Designing a nanobody against the protein component of ribonuclease P

Our target is the protein component of ribonuclease P from Micrococcales, possibly a single domain of it. The site combines a strand with a neighbouring helical surface. Our binder is a nanobody of 124 residues, numbered sequentially along the chain rather than by an antibody scheme.

Target sequence: MVVVQMRTHSMTDPGPTRVGFVVSKAVGDAVTRNRVKRILRHAVAARLSQIGEGQDIVIRALPSASHGVSTTGSRRLRAEVDTLLDRVCESSPSRPSPLVSR

Starting nanobody sequence: QVQLQESGGGLVQAGGSLKLSCTASGLTFSIDVMGWFRQIARKKREFVASIRIRSGTINYLDSVKGRFIISRDDAKNTLYLQMNSLKPEDTAVYYCAALRYLYGPDYDSFTLYWGQGTQVTVSS

Here is the predicted structure of the unmutated complex.
Amino acid sequence: MVVVQMRTHSMTDPGPTRVGFVVSKAVGDAVTRNRVKRILRHAVAARLSQIGEGQDIVIRALPSASHGVSTTGSRRLRAEVDTLLDRVCESSPSRPSPLVSR
Amino acid sequence: QVQLQESGGGLVQAGGSLKLSCTASGLTFSIDVMGWFRQIARKKREFVASIRIRSGTINYLDSVKGRFIISRDDAKNTLYLQMNSLKPEDTAVYYCAALRYLYGPDYDSFTLYWGQGTQVTVSS
């Protein structure tokens, strides 16, 4: 239902971490898009302890994310976000690890 | 450039108190949420307390409820954490954090700012 992309800032131009939530009209009407955005924001906010400095994270909703507005769909959407965040935080050797925040 | 600077850490005996401060500088915009996290040695950083700036809504980690009090001074752009009845397990580096939300027509975003941390050591 979502794609997660992460880029670590250069060592010469560090800055605060930015998290973007892209939910296009392909996902649904304004009500559906706002509910999907809210679910994605909350899912990432629950993982702030794993997110360090100097990162750009983009979470893009695919059209199937419209299924995430139901009770069952929202649990799956959050679980997918959790899995993808864990993966990108572990598998990006060119960025500081989640331990950069020590 | 927004910067968060913590102060007030130090060494204290168990049962004692400390008050942490976090001053935000370089603000050209409103902050939406401020909070405290801590990192106990060799462990993941964990949430301690937060306050939503506009509503005043406060949340605490269960293990610090009743002992820690988060507060803020809007005029000084300063967040506080009063830590009472300190225990050795409260020993950690304490980090200030701030969130700024941006809402746009095509996407939402937030920016996460971290302080550099202040050491709190609680001895028995």

The target's strand runs from Thr17 to Val22, and its helix offers positively charged Lys37 and Arg41, followed by hydrophobic Val44, Ala45 and Leu48. At the start, the binder's CDR3 loop lies along that strand, forming backbone hydrogen bonds from Asp108, Phe110 and Leu112. The structures we discuss are predictions, and every outcome is computed from them rather than measured.

1. We begin with isoleucine in place of the binder's Leu99 and methionine in place of Phe110, both in CDR3. Leu99 makes no lasting contact, while Phe110 bonds to the backbone of the target's Val19 and rests against Val19, Phe21, Val44 and Leu48. The modelled interface improves, and we keep both mutations. Ile99 reaches the target's Leu48 and Val100, Met110 retains the old contacts except Phe21, and the binder's Tyr101 now meets Arg41. A flexible methionine may fit better between strand and helix, but Ile99 could equally be responsible.

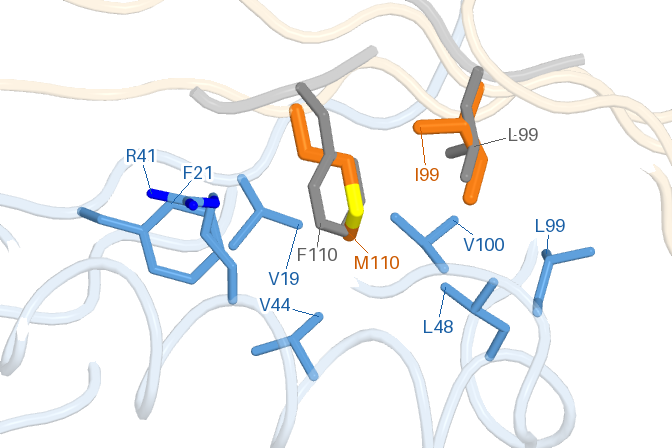
Ile99 and Met110 near the target's Val19, Phe21, Val44, Leu48 and Val100, with old side chains gray, new ones orange and target residues blue. Throughout, dashed lines are the polar contacts of just the one model drawn; the text counts only contacts that most of the models share.

2. Next, CDR3 takes histidine in place of Tyr103, arginine in place of Tyr107, serine in place of Asp108 and arginine in place of Ser109. On the target, Tyr103 touches Arg41, Tyr107 touches Gly20 and Val22, Asp108 forms salt bridges with Lys37 and Arg41, and Ser109 grazes the strand. This set is expected to hurt, so we leave it. His103 only brushes Arg41, Arg107 retains just Val22, Ser108 keeps only its backbone bond, and Arg109 sits beside the target's Arg18. Lost salt bridges and added repulsion probably both matter on this positive surface.

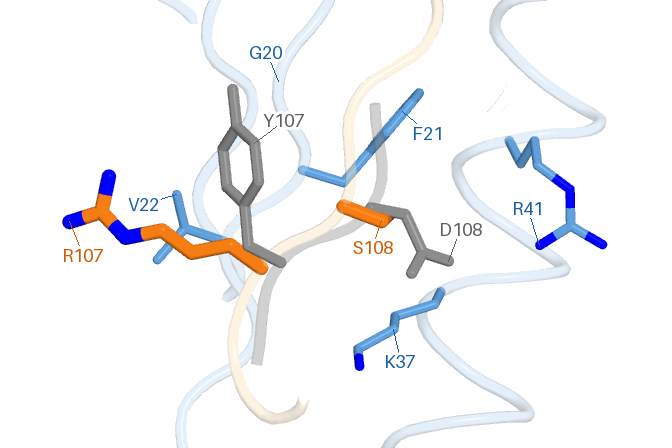
Ser108 and Arg107 with the target's Gly20, Phe21, Val22, Lys37 and Arg41.

3. Now we try aspartate in place of CDR2's Arg52, which lies near the target's Arg102, and glycine in place of Ile99, which touches the target's Leu48 and Val100. The modelled interface deteriorates sharply, and both are discarded. No reliable binding arrangement emerges, so we have no new contacts to read. Glycine removes a hydrophobic side chain and may loosen CDR3, though the aspartate could contribute too.

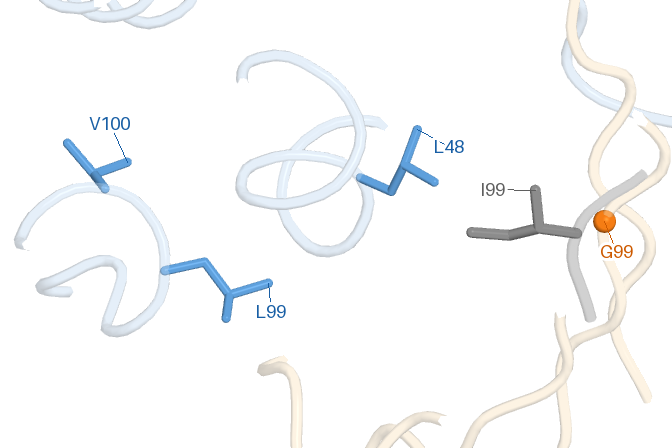
The mutation to Gly99, with the target's Leu48, Leu99 and Val100.

4. This round puts tryptophan in place of Ser50, a CDR2 residue with no regular contact. The modelled interface is essentially unchanged, and serine stays. The large ring only skims the target's Ala45 and Leu48, apparently too lightly to add anything.

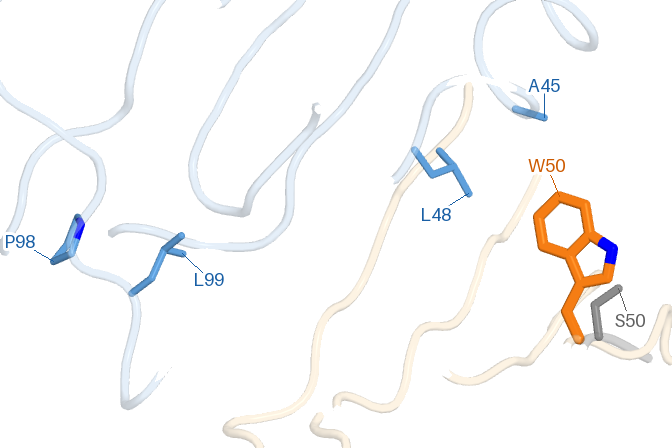
Trp50 with the target's Ala45, Leu48, Pro98 and Leu99.

5. In CDR1, we put asparagine in place of Asp32, which does not engage the target. The mutation is expected neither to help nor to hurt, and we retain aspartate. Asn32 also stays clear, which suggests that this charge matters little.

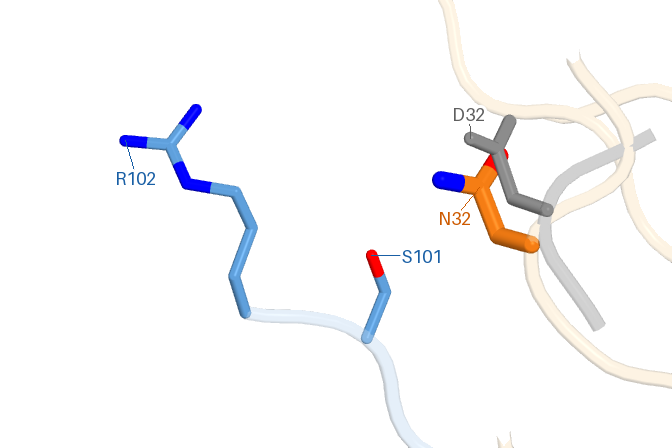
Asn32 with the target's Ser101 and Arg102.

6. Back in CDR3, we have aspartate in place of Pro105 and asparagine in place of Asp108. Pro105's backbone bonds to the target's Lys37, while Asp108 bridges to Lys37 and Arg41. Here the modelled interface deteriorates, and we keep neither. Asp105 preserves the backbone bond, and Asn108 still lies against Phe21 and Lys37, but the salt bridges are gone. A negative charge nearby seems no substitute for one at position 108, although losing proline's rigidity may also count.

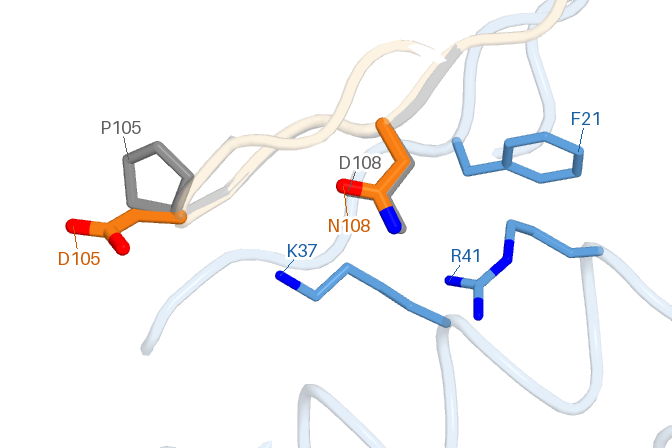
Asn108 and Asp105 with the target's Phe21, Lys37 and Arg41.

7. We turn to asparagine in place of Arg52, the neighbour of the target's Arg102, and phenylalanine in place of Met110, which touches Val19, Val44 and Leu48. Together they are expected to hurt and are dropped. Asn52 makes no persistent contact, and Phe110 regains Phe21. Removing a like charge and adding a contact both sound useful, so the contacts do not explain this result. It fits a preference for methionine without isolating it.

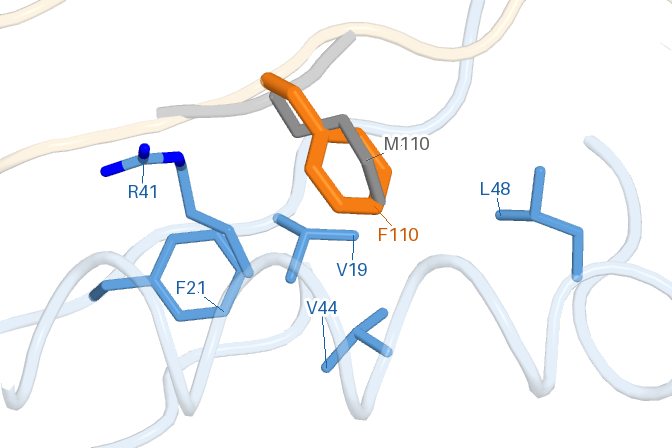
Phe110 with the target's Val19, Phe21, Arg41, Val44 and Leu48.

8. The next mutation is tryptophan in place of the binder's Tyr101, a CDR3 residue lying against the target's Arg41. The modelled interface improves, giving us a new best design so far. The nanobody shifts its position, and Trp101 touches Phe21 as well as Arg41. Its broader ring probably covers more of the surface between strand and helix, and aromatic faces generally sit well against arginine.

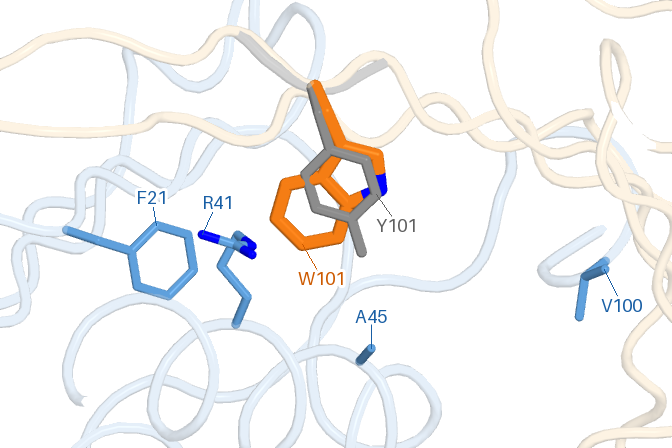
Trp101 with the target's Phe21, Arg41, Ala45 and Val100.

9. Here CDR1 takes leucine in place of Ile31 and aspartate in place of Val33, while CDR3 takes threonine in place of Tyr107 and isoleucine in place of Thr111. Neither CDR1 residue engages the target; Tyr107 touches its Val22, and Thr111 its Pro16 and Arg18. The combination is expected to help, and all four go forward. The CDR1 pair remains out of contact, Thr107 grazes Phe21, Val22 and Lys37, and Ile111 keeps the same partners. Elsewhere, Trp101 gains the target's Ala45 and Leu112 gains Leu48. Isoleucine may suit proline and arginine's hydrocarbon stem, but we cannot credit any one mutation.

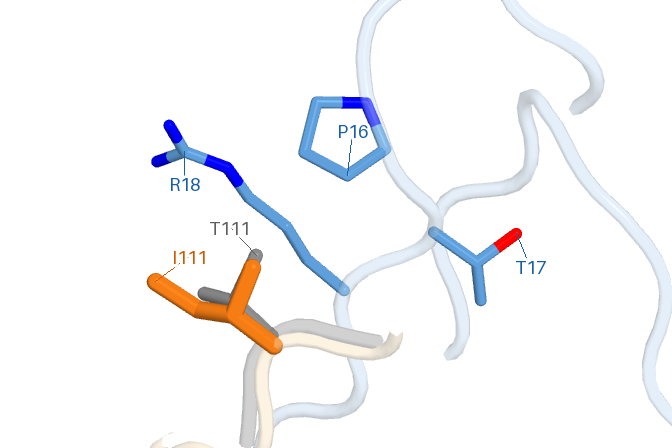
Ile111 with the target's Pro16, Thr17 and Arg18.

10. Consider glycine in place of Asp106, which bonds to the backbone of the target's Val23, and alanine in place of the salt-bridging Asp108. We see a large deterioration of the modelled interface and discard the pair. Both positions keep their backbone bonds, but Ala108 forms no salt bridges. The binder's Gly104 and Pro105 also let go of Lys37, and Trp101 loses Ala45. Removing both acidic groups probably weakens the attraction to the helix and unsettles the loop.

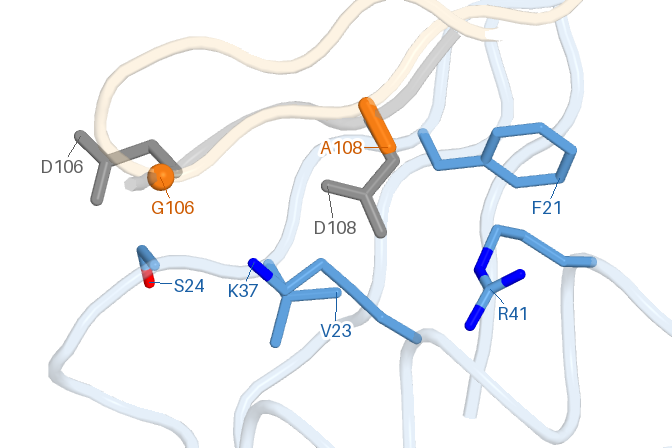
Ala108 and Gly106 with the target's Phe21, Val23, Ser24, Lys37 and Arg41.

11. This round brings isoleucine in place of Asp33, tyrosine in place of Trp101, serine in place of Thr107 and phenylalanine in place of Met110. Asp33 is out of contact, and Thr107 skims the target. Trp101 covers Phe21, Arg41 and Ala45, and Met110 meets Val19, Val44 and Leu48. These mutations are expected to hurt considerably, and none is kept. Ile33 finds no partner, Ser107 touches Val22, Phe110 adds Phe21, and Tyr101 holds only Arg41. Given round 8, losing tryptophan is a likely part of the cost.

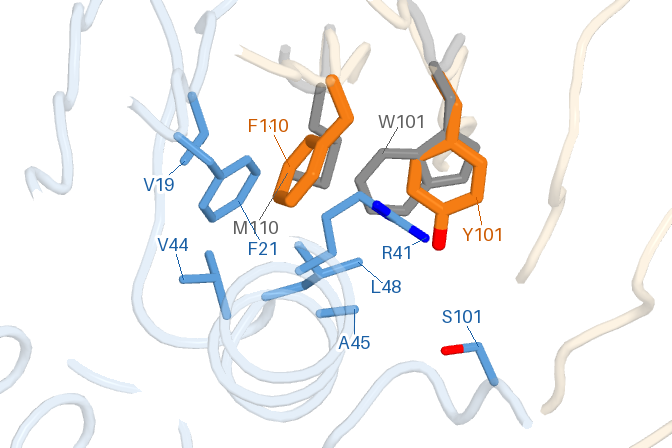
Phe110 and Tyr101 with the target's Val19, Phe21, Arg41, Val44, Ala45 and Leu48.

12. We try isoleucine in place of Thr107, which lightly touches the target's Phe21, Val22 and Lys37. The modelled interface holds about level, so threonine remains. Ile107 settles against Val22, but that contact appears to be worth little.

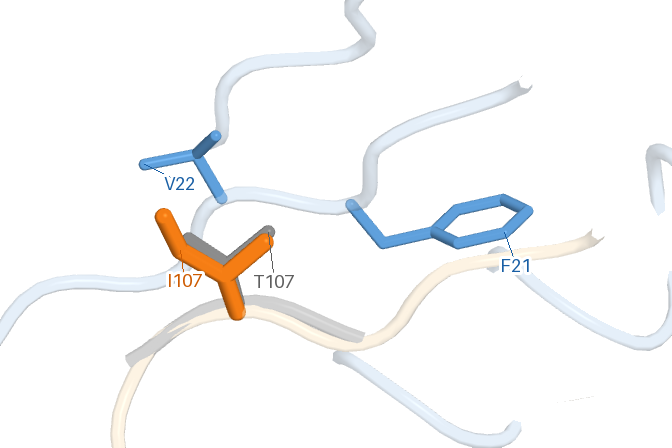
Ile107 with the target's Phe21 and Val22.

13. At the end of CDR3, we put valine in place of Tyr113, which rests on the target's Pro16. Little changes in the modelled interface, and we stay with tyrosine. Val113 hardly reaches Pro16, and the binder's Leu112 loses Leu48, suggesting that neither contact is decisive.

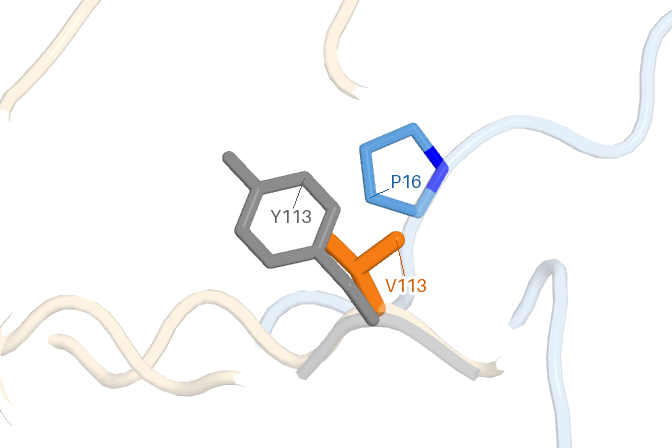
Val113 with the target's Pro16.

14. Now comes glutamate in place of Asp108 and tyrosine in place of Leu112. Asp108 pairs with the target's Lys37 and Arg41, while Leu112 bonds to Thr17's backbone and touches Leu48 and Ile51. The modelled interface deteriorates severely, and we set both aside. The prediction gives no trustworthy placement for the nanobody. Glutamate preserves the charge, so its extra length, tyrosine's bulk, or both may be at fault.

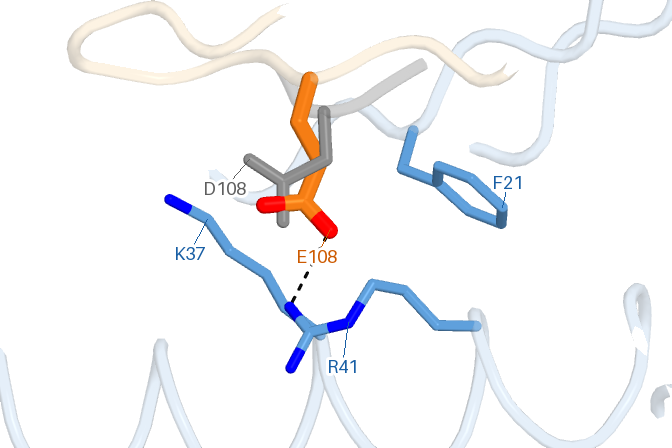
The mutation to Glu108, with the target's Phe21, Lys37 and Arg41.

15. We next take asparagine in place of Asp106, the partner of the target's Val23, and glutamine in place of Asp108, the partner of Lys37 and Arg41. The pair is expected to hurt and is not retained. Gln108 hydrogen-bonds to Arg41 but cannot form salt bridges, and Asn106 loses Val23. As in round 10, Gly104 and Pro105 release Lys37 and Trp101 leaves Ala45. Neutral amides appear to be poor replacements for these charges.

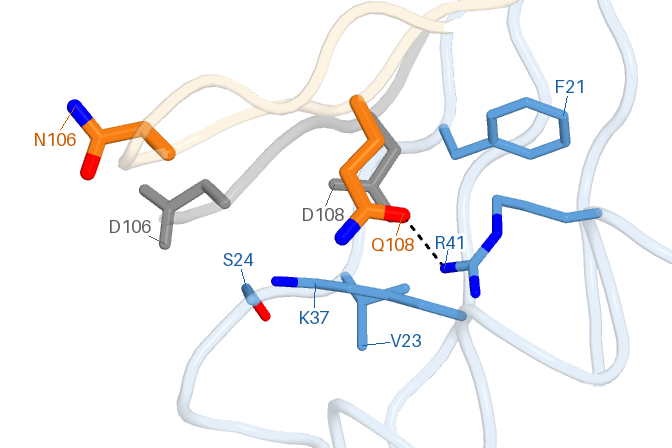
Gln108 and Asn106 with the target's Phe21, Val23, Ser24, Lys37 and Arg41.

16. Here we put tyrosine in place of Asp108, which sits against the target's Phe21, Lys37 and Arg41, and serine in place of Tyr113, which touches Pro16. The modelled interface deteriorates greatly, and both are dropped. No dependable complex is predicted. Since position 113 tolerated valine, a bulky, uncharged residue at 108 is the likelier cause, although serine was never tested alone.

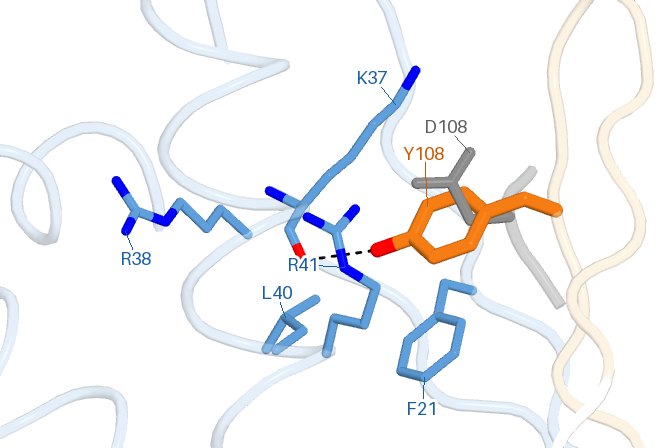
The mutation to Tyr108, with the target's Phe21, Lys37, Arg38, Leu40 and Arg41.

The best design overall comes from round 9. It differs from the start by Leu31, Asp33, Ile99, Trp101, Thr107, Met110 and Ile111, and its modelled interface is confidently predicted and greatly improved.

Final nanobody sequence: QVQLQESGGGLVQAGGSLKLSCTASGLTFSLDDMGWFRQIARKKREFVASIRIRSGTINYLDSVKGRFIISRDDAKNTLYLQMNSLKPEDTAVYYCAAIRWLYGPDTDSMILYWGQGTQVTVSS

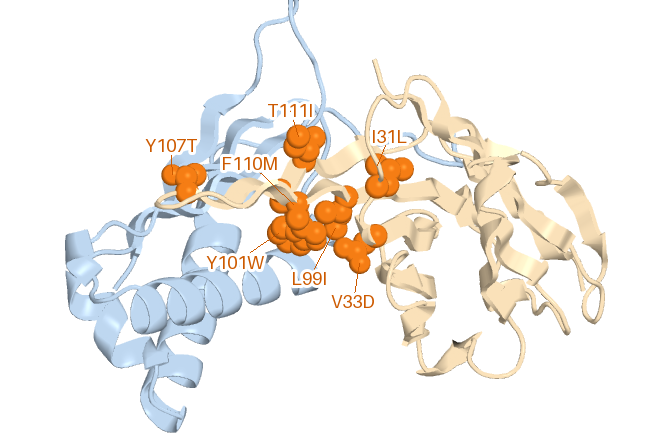
The whole final complex, with the target pale blue, the binder pale orange and side chains that differ from the start as orange spheres.

So what does this target want? The predictions favor a CDR3 that follows its strand, with backbone bonds from binder positions 106, 108, 110 and 112 to Val23, Phe21, Val19 and Thr17. They favor a short acidic side chain at 108, facing Lys37 and Arg41. Every design that replaced that aspartate fared worse, though always with other mutations alongside.

They also favor tryptophan at 101, spanning the target's Phe21, Arg41 and Ala45, which is our one gain isolated to a single mutation. Around the target's Leu48 they favor hydrophobic side chains: Ile99, Met110 and Leu112, supported by framework Phe37. Ile111 covers the target's Pro16 and Arg18, and framework Trp114 bonds to the backbone of its Ile51. The individual contributions of these residues are less certain.

Binder positions 32, 50, 107 and 113 each tolerated a lone mutation without gain. The predictions caution against stripping the acidic groups from CDR3 and, more tentatively, against positive charge beside the target's Arg18, glycine at 99, and larger side chains at 108 or 112.